Substitutions in a minibinder against translation initiation factor 1A from Thermoprotei

The surface covered by the binder on translation initiation factor 1A from Thermoprotei comprised two strands, the turn joining them, and a neighbouring stretch of helix and loop near the C terminus. The 69-residue minibinder faced this surface with its third and fourth helices and the loop between them. All structures and binding effects described here were computed, and none was measured.

Target sequence: MGKKRKGEEEARELVLPTEEGQVICVVTEMIGANYVKVLCMDGRERKARIPGRMRRRVWINPKDVVLLGIWEFDNSKGDVLYKYSREERKKLIEMGYLDPSLLEFEGVT

Starting binder sequence: SNAELNKPMTPDEFRAAFRELKALVERYGSERALRILDRMEREYNRGEPVTFRNFLIVYRQVRFILGLL

This is the structural model for those sequences.
């Protein structure tokens, strides 16, 4: 009985880090007017810029999950490309793209 | 401690830990986990330091992919 009883399952477009130079991160703190500190799934902390276009349309806070575009010549920095919804975050966790323990990160020092 | 987690691993520490994790991934045969490790190794070989925190997060992700977490 391999039949899908859920033929009405939602068609969902989940943005994934399929391009080189993209990584999923959790916002750990706000720094400055347009910057956040993030902890990423490759284990690196980064300073990320919130582009003006995004800043005017979305609110980004600590504990939010974002897709980051890593700067080509500075692996310690990036741009916020996308903010995941609560439902999208659940899917990322289920698929192994997000370690939920990063959401409990208390910061260093 | 957080301060110790932010310290870079020495080459000996990284190579020993990485060798063990890669052997685990090869035993289970996950292409996705192998790509994650290959990226970490490439960055390390290019001179990017790997902190203990970096390694732990990748370690947890890999074990989750393998069904061990």

Each design was made from, and compared with, the working design, meaning the best sequence up to that point.

Design 1. V50L enlarged a binder loop residue that had only grazed target R44. With this substitution, the binder was predicted to be a looser partner, and the starting sequence was kept. The variant could not be placed reliably on the target, so no contacts were available to explain the loss.

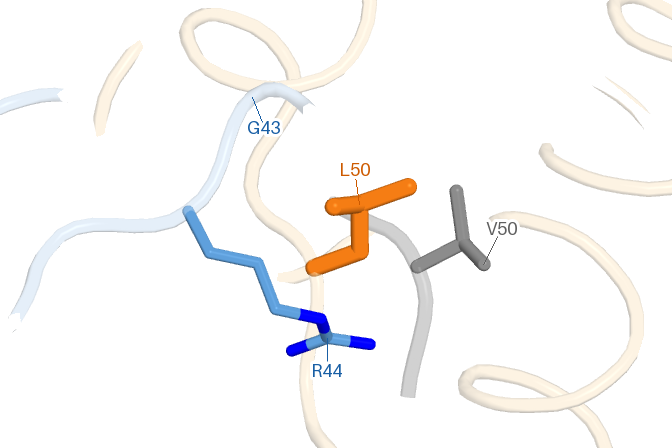
Binder substitution V50L beside target G43 and R44, with the old side chain in gray, the new one in orange and target residues in blue. In every panel, a dashed line is a polar contact in that particular model; only those that persist from model to model count as bonds in the text.

Design 2. R53F/L56Y/I65S altered helix 4, where R53 had rested on target F105 and the other two residues had made no steady contact. Assessed against the target, the variant showed a gain in predicted affinity and became the working design. F53 lay against target L39 and F105, while Y56 and S65 only brushed target F105 and G96, respectively. Binder F64 also reached target I93 and L98, although binder I57 left target L39. A phenyl ring probably suited the nonpolar patch better than a charged arginine, but this design alone could not separate the three substitutions.

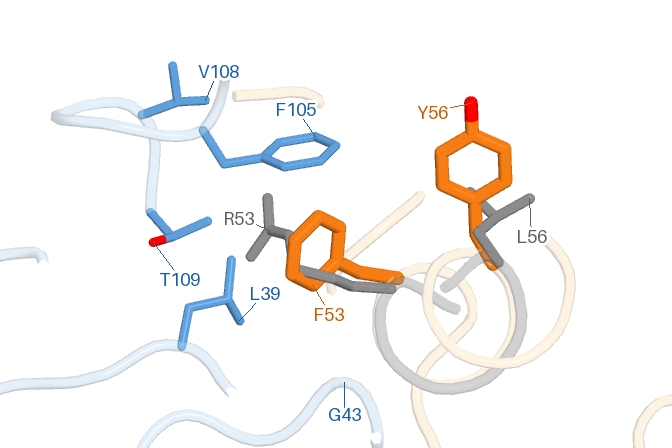
Binder substitutions R53F/L56Y with target L39, G43, F105, V108 and T109.

Design 3. V58N placed an amide in helix 4, where valine had leaned on target D42. Modelled binding dropped, and valine was retained. N58 formed a hydrogen bond to the D42 backbone, but the binder shifted, separating its R32 from target Y97, its I57 from target F105 and its R60 from target S101. The new bond apparently did not repay the disturbance to the wider fit.

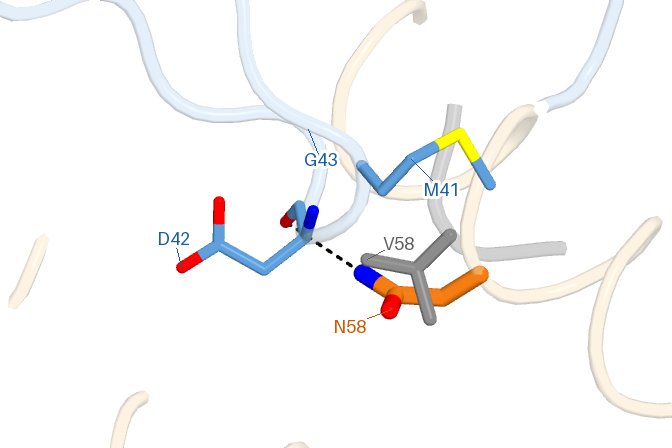
Binder substitution V58N with target M41, D42 and G43.

Design 4. Q61S shortened a helix 4 residue that had touched target M41 and hydrogen-bonded to the backbone of target G96 and D99. The substitution was predicted to make a tighter partner and was carried forward. S61 stayed against M41 and now bonded to its backbone. In helix 3, binder R39 gained a salt bridge with target E20 and contact with target I70, while binder E43 lost its salt bridge with target R44 but also left the like-charged target D42. A small hydroxyl side chain may have let the binder sit better against the target's turn.

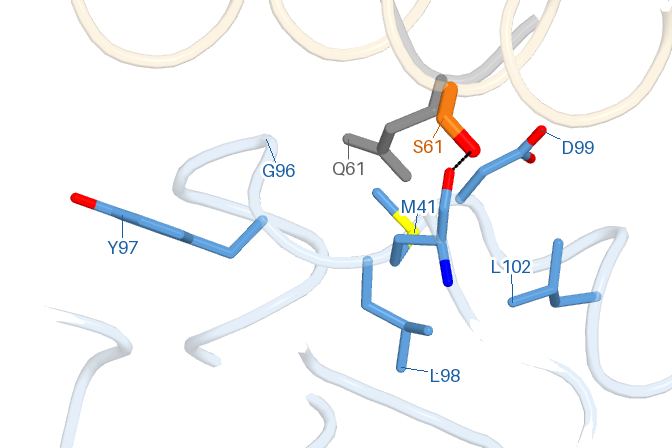
Binder substitution Q61S with target M41, G96, D99 and L102.

Design 5. E43D removed one methylene from a helix 3 residue that had lain against target N75. The variant showed a loss in computed affinity and was set aside. D43 hydrogen-bonded to N75, but target R44 lost its packing with binder E48 and its hydrogen bond with binder N54. The shorter acid may have reached N75 at the expense of these neighbouring interactions.

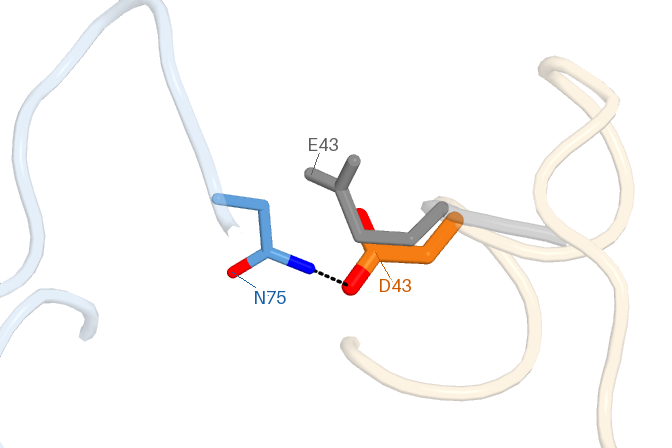
Binder substitution E43D with target N75.

Design 6. R32Q/P49W/S61I changed three contacting residues. R32 in helix 3 had engaged target Y97 and the G96 backbone, the loop residue P49 had bonded through its own backbone to target R44, and S61 had bonded to target M41. Predicted binding fell sharply, and the working design stood. Q32 kept Y97 but lost the G96 bond, W49 kept the backbone bond, and I61 exchanged its hydrogen bond for wider packing on target M41, D99 and L102. The lost bonds, the added bulk or the removal of proline could each have contributed.

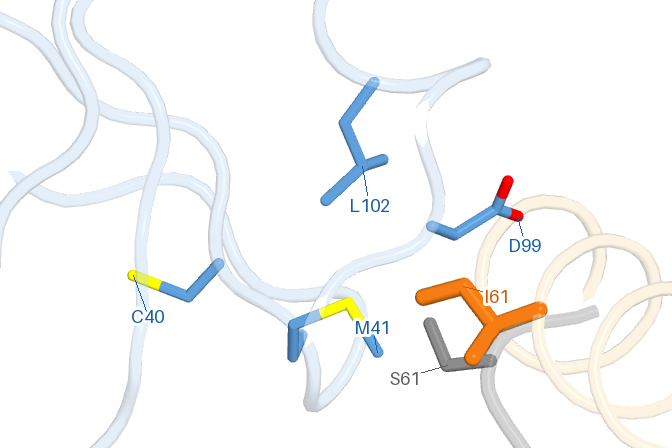
Binder substitution S61I with target C40, M41, D99 and L102.

Design 7. E26R reversed a charge in helix 2, at a position with no steady target contact. The resulting binder was predicted to be a much tighter partner and became the working design. R26 made no steady contact either. Binder I57 regained target L39, and binder R39 lost its salt bridge with target E20, but these changes did not explain so large a gain. An effect on the binder's own fold or on long-range electrostatics was possible.

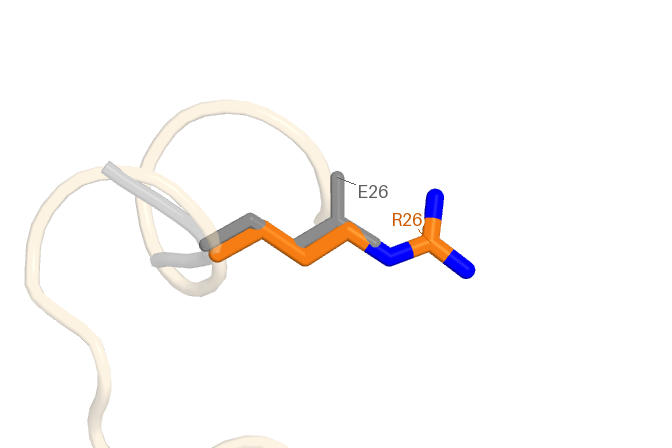
Binder substitution E26R, with no target residue near enough to be drawn.

Design 8. F53R restored the original arginine where phenylalanine had come to contact target L39, E45, F105 and V108. Against the target, this variant showed a large loss in predicted affinity and was not kept. R53 merely skimmed E45 and F105, and binder E48 and N54 lost contacts with target R44. This single reversion suggested that the largely hydrophobic patch favored the ring, and that F53 had contributed to the gain in design 2.

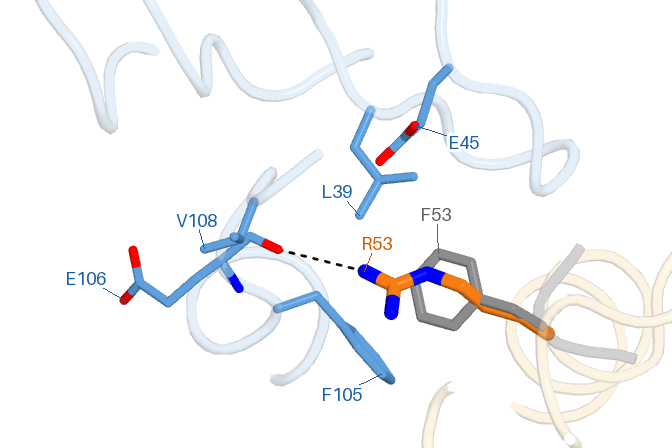
Binder substitution F53R with target L39, E45, F105 and V108.

Design 9. F64R replaced a ring in helix 4 that had lain across target I93, G96, L98, D99 and P100. Modelled binding dropped steeply, so F64 stayed. R64 formed a salt bridge with D99 and still touched P100, but gave up I93, G96 and L98. An ion pair, which must compete with water, was probably a poor exchange for broad nonpolar packing.

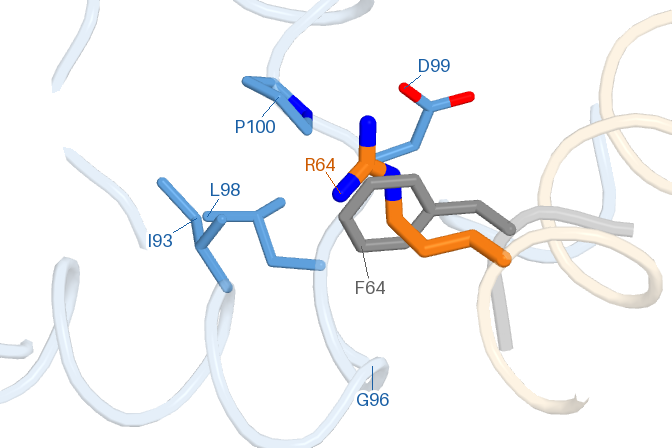
Binder substitution F64R with target I93, G96, L98, D99 and P100.

Design 10. P49A replaced the loop proline whose backbone had hydrogen-bonded to target R44. Alanine was predicted to make the binder a far looser partner and was not adopted. The backbone bond survived, but contacts were lost between binder I36 and target D42, binder N54 and target R44, and binder I57 and target L39. Proline restricts backbone rotation, and it may have held the loop in a shape that positioned both flanking helices.

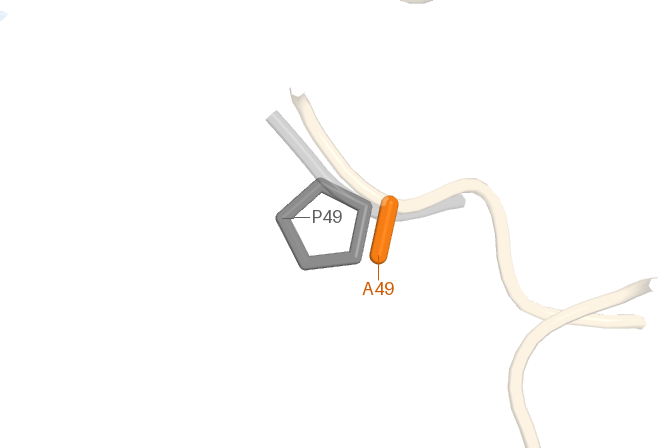
Binder substitution P49A, with no target residue close enough to be shown.

Design 11. N54H introduced an imidazole in helix 4, where asparagine had hydrogen-bonded to target R44 and the backbone of target G43. The variant showed a large loss in computed affinity and was discarded. H54 rested on G43 but made neither bond, and binder E48 lost contacts with target R44 and N75. The ring probably could not reproduce the bonding geometry of the small amide.

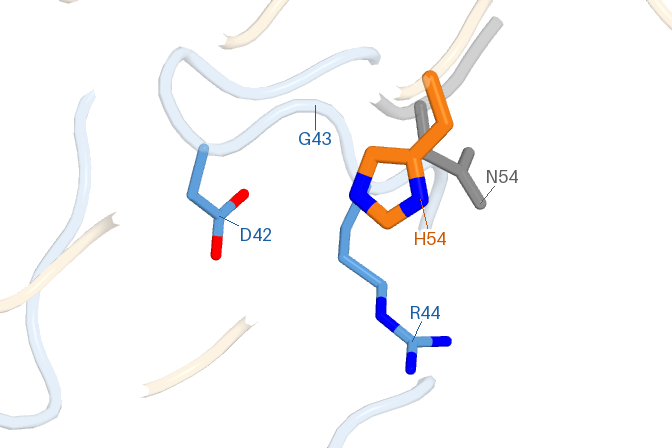
Binder substitution N54H with target D42, G43 and R44.

Design 12. P49D put an acid in place of the proline that had bonded through its backbone to target R44. Predicted binding fell greatly, and proline was retained. D49 preserved that bond but formed no salt bridge with R44, while binder F53 lost target V108 and binder I57 lost target L39. As with alanine, the lost contacts lay away from the substituted residue, consistent with a structural role for proline.

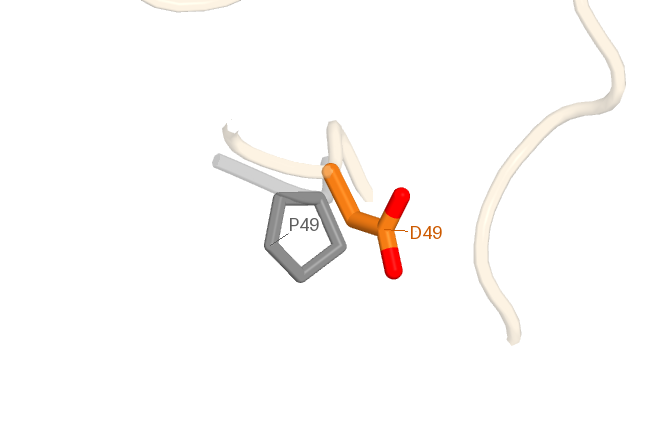
Binder substitution P49D, with no target residue within drawing range.

Design 13. P8I/R15Y/I36Y changed two residues without steady target contact, in a loop and in helix 2, along with I36 in helix 3, which had touched target D42. The binder was predicted to be an essentially unchanged partner, and the working design was kept. I8 and Y15 remained off the interface. Y36 reached target M41 as well as D42, while binder I57 lost target L102. Gains and losses may have cancelled, although the effect of Y36 was not isolated.

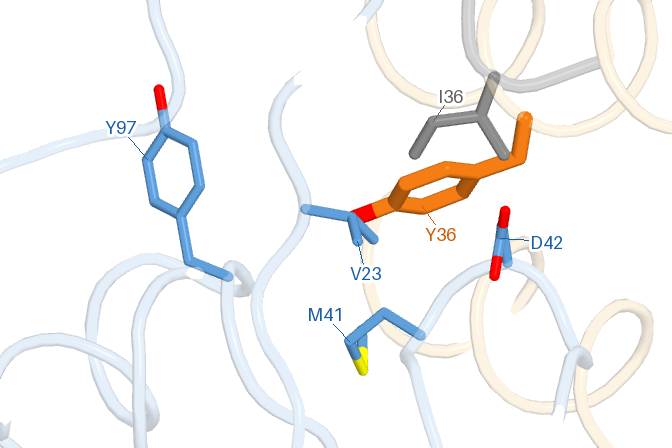
Binder substitution I36Y with target V23, M41, D42 and Y97.

Design 14. Y28R/I36Y/R63L again replaced the isoleucine next to target D42, this time with substitutions at noncontacting positions in helices 2 and 4. The variant showed a loss in predicted affinity and was not carried forward. Y36 again met target M41 and D42, and R28 and L63 made no steady contact, but binder R39 and E43 lost interactions with target N75. The contrast with design 13 suggested an indirect cost from Y28R or R63L without establishing one.

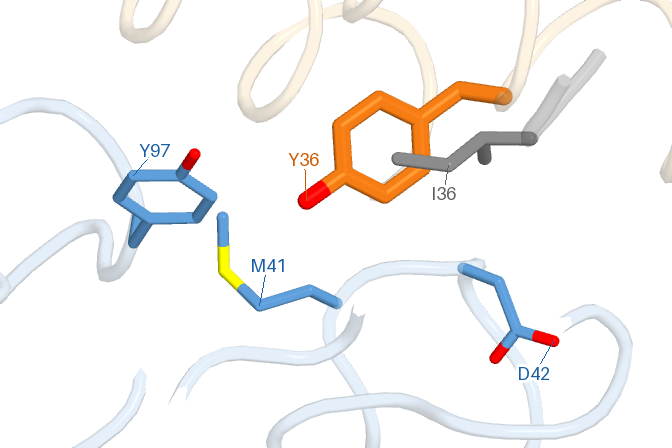
Binder substitution I36Y with target M41, D42 and Y97.

Design 15. N54Q lengthened the amide that had bonded to target G43 and R44 by one methylene. Modelled binding dropped sharply, and N54 remained. Q54 touched both target residues but hydrogen-bonded to neither. Together with N54H, this implied that the site depended on the reach of asparagine as well as on its polarity.

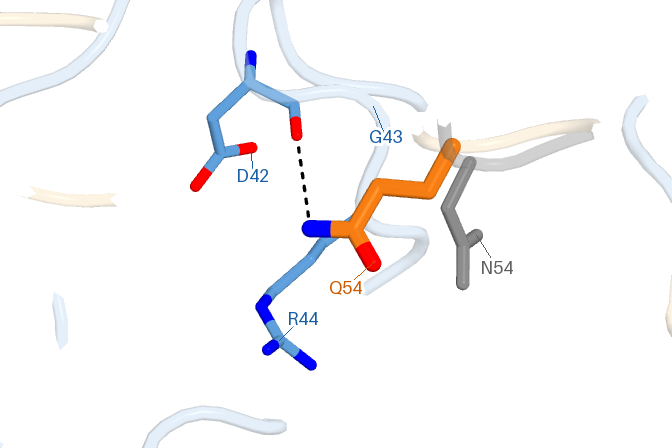
Binder substitution N54Q with target D42, G43 and R44.

Design 16. I36Y/D38N/F53R altered the isoleucine beside target D42, a noncontacting acid in helix 3, and the ring lying on target L39, E45, F105 and V108. The combination was predicted to give a looser partner and was set aside. Y36 contacted target M41 and D42, N38 made no steady contact, and R53 only grazed F105. Loss of the ring was the likely cause, given design 8, although the contacts did not show why the penalty was smaller here.

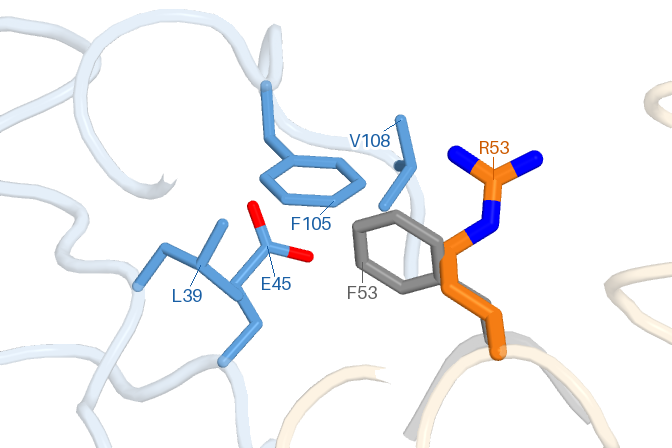
Binder substitution F53R with target L39, E45, F105 and V108.

Design 17. R39Q/N54D/R60K changed three polar binder residues. R39 had touched target I70 and bonded to target N75 while lying near the like-charged target R46. N54 had bonded to target G43 and R44, and R60 had formed a salt bridge with target D99 and a hydrogen bond with target S101. Predicted binding fell steeply, and the working design stood. No reliable binding arrangement emerged. Aspartate lacks the hydrogen-bond donor of asparagine, which may have mattered, but the loss could not be assigned to one substitution.

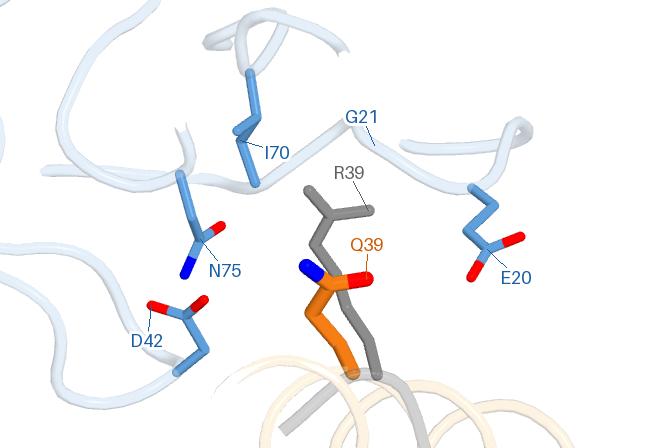
Binder substitution R39Q, laid onto the earlier design's pose, with target E20, D42, I70 and N75.

Design 18. R39H/I57V/F64W replaced the arginine next to target I70 and N75, shortened the isoleucine seated among target L39, G43, L102 and F105, and enlarged the ring on target I93, G96 and L98 to P100. The binder was predicted to be a much looser partner, and none of the substitutions was kept. Its placement on the target was too uncertain to assign contacts. A gap at position 57, crowding at 64 and reduced reach at 39 were all plausible causes.

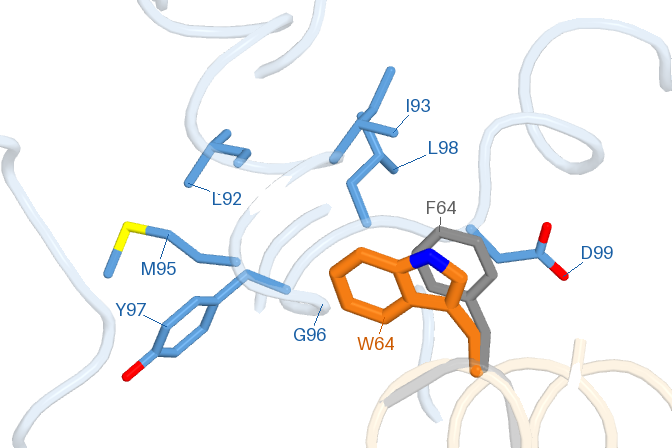
Binder substitution F64W, laid onto the earlier design's pose, with target I93, M95, G96, L98 and D99.

The best sequence overall was design 7, which carried E26R/R53F/L56Y/Q61S/I65S. Its predicted binding was far better than that of the starting binder, and its interface was modelled with confidence.

Final binder sequence: SNAELNKPMTPDEFRAAFRELKALVRRYGSERALRILDRMEREYNRGEPVTFFNFYIVYRSVRFSLGLL

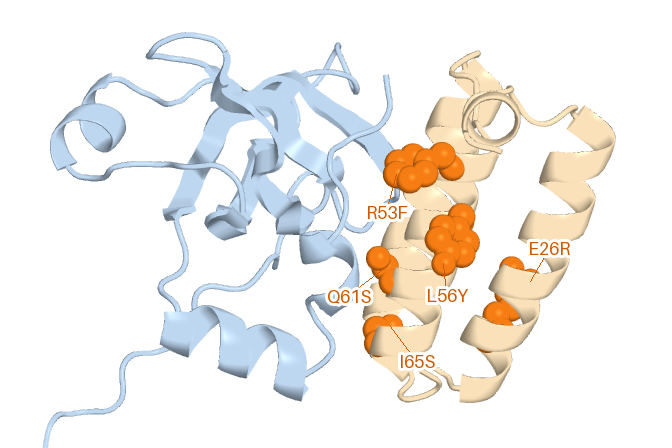
The final complex, with the target in pale blue, the binder in pale orange and side chains that differ from the start as orange spheres.

Taken together, the predictions favored a binder whose helix 4 presented hydrophobic side chains to two target patches. Binder F53 and I57 covered the patch around target L39, L102, F105 and V108, and binder F64 covered that around target I93, L98 and P100. Along target M41 to R44, compact side chains were preferred: asparagine at binder position 54 and serine at 61 for hydrogen bonds to the target backbone, and valine at 58 for packing. Proline at 49, glutamate at 43 and arginine at 26 were also favored, the last for reasons the contacts did not reveal. Binder R32, R39, R42, E48 and R60 supplied further polar contacts, although none of these, nor I57, was varied alone. The predictions argued against arginine in place of either interface phenylalanine, larger residues at 54 and removal of the loop proline. They also disfavored gaining a single hydrogen bond or salt bridge at the cost of existing packing.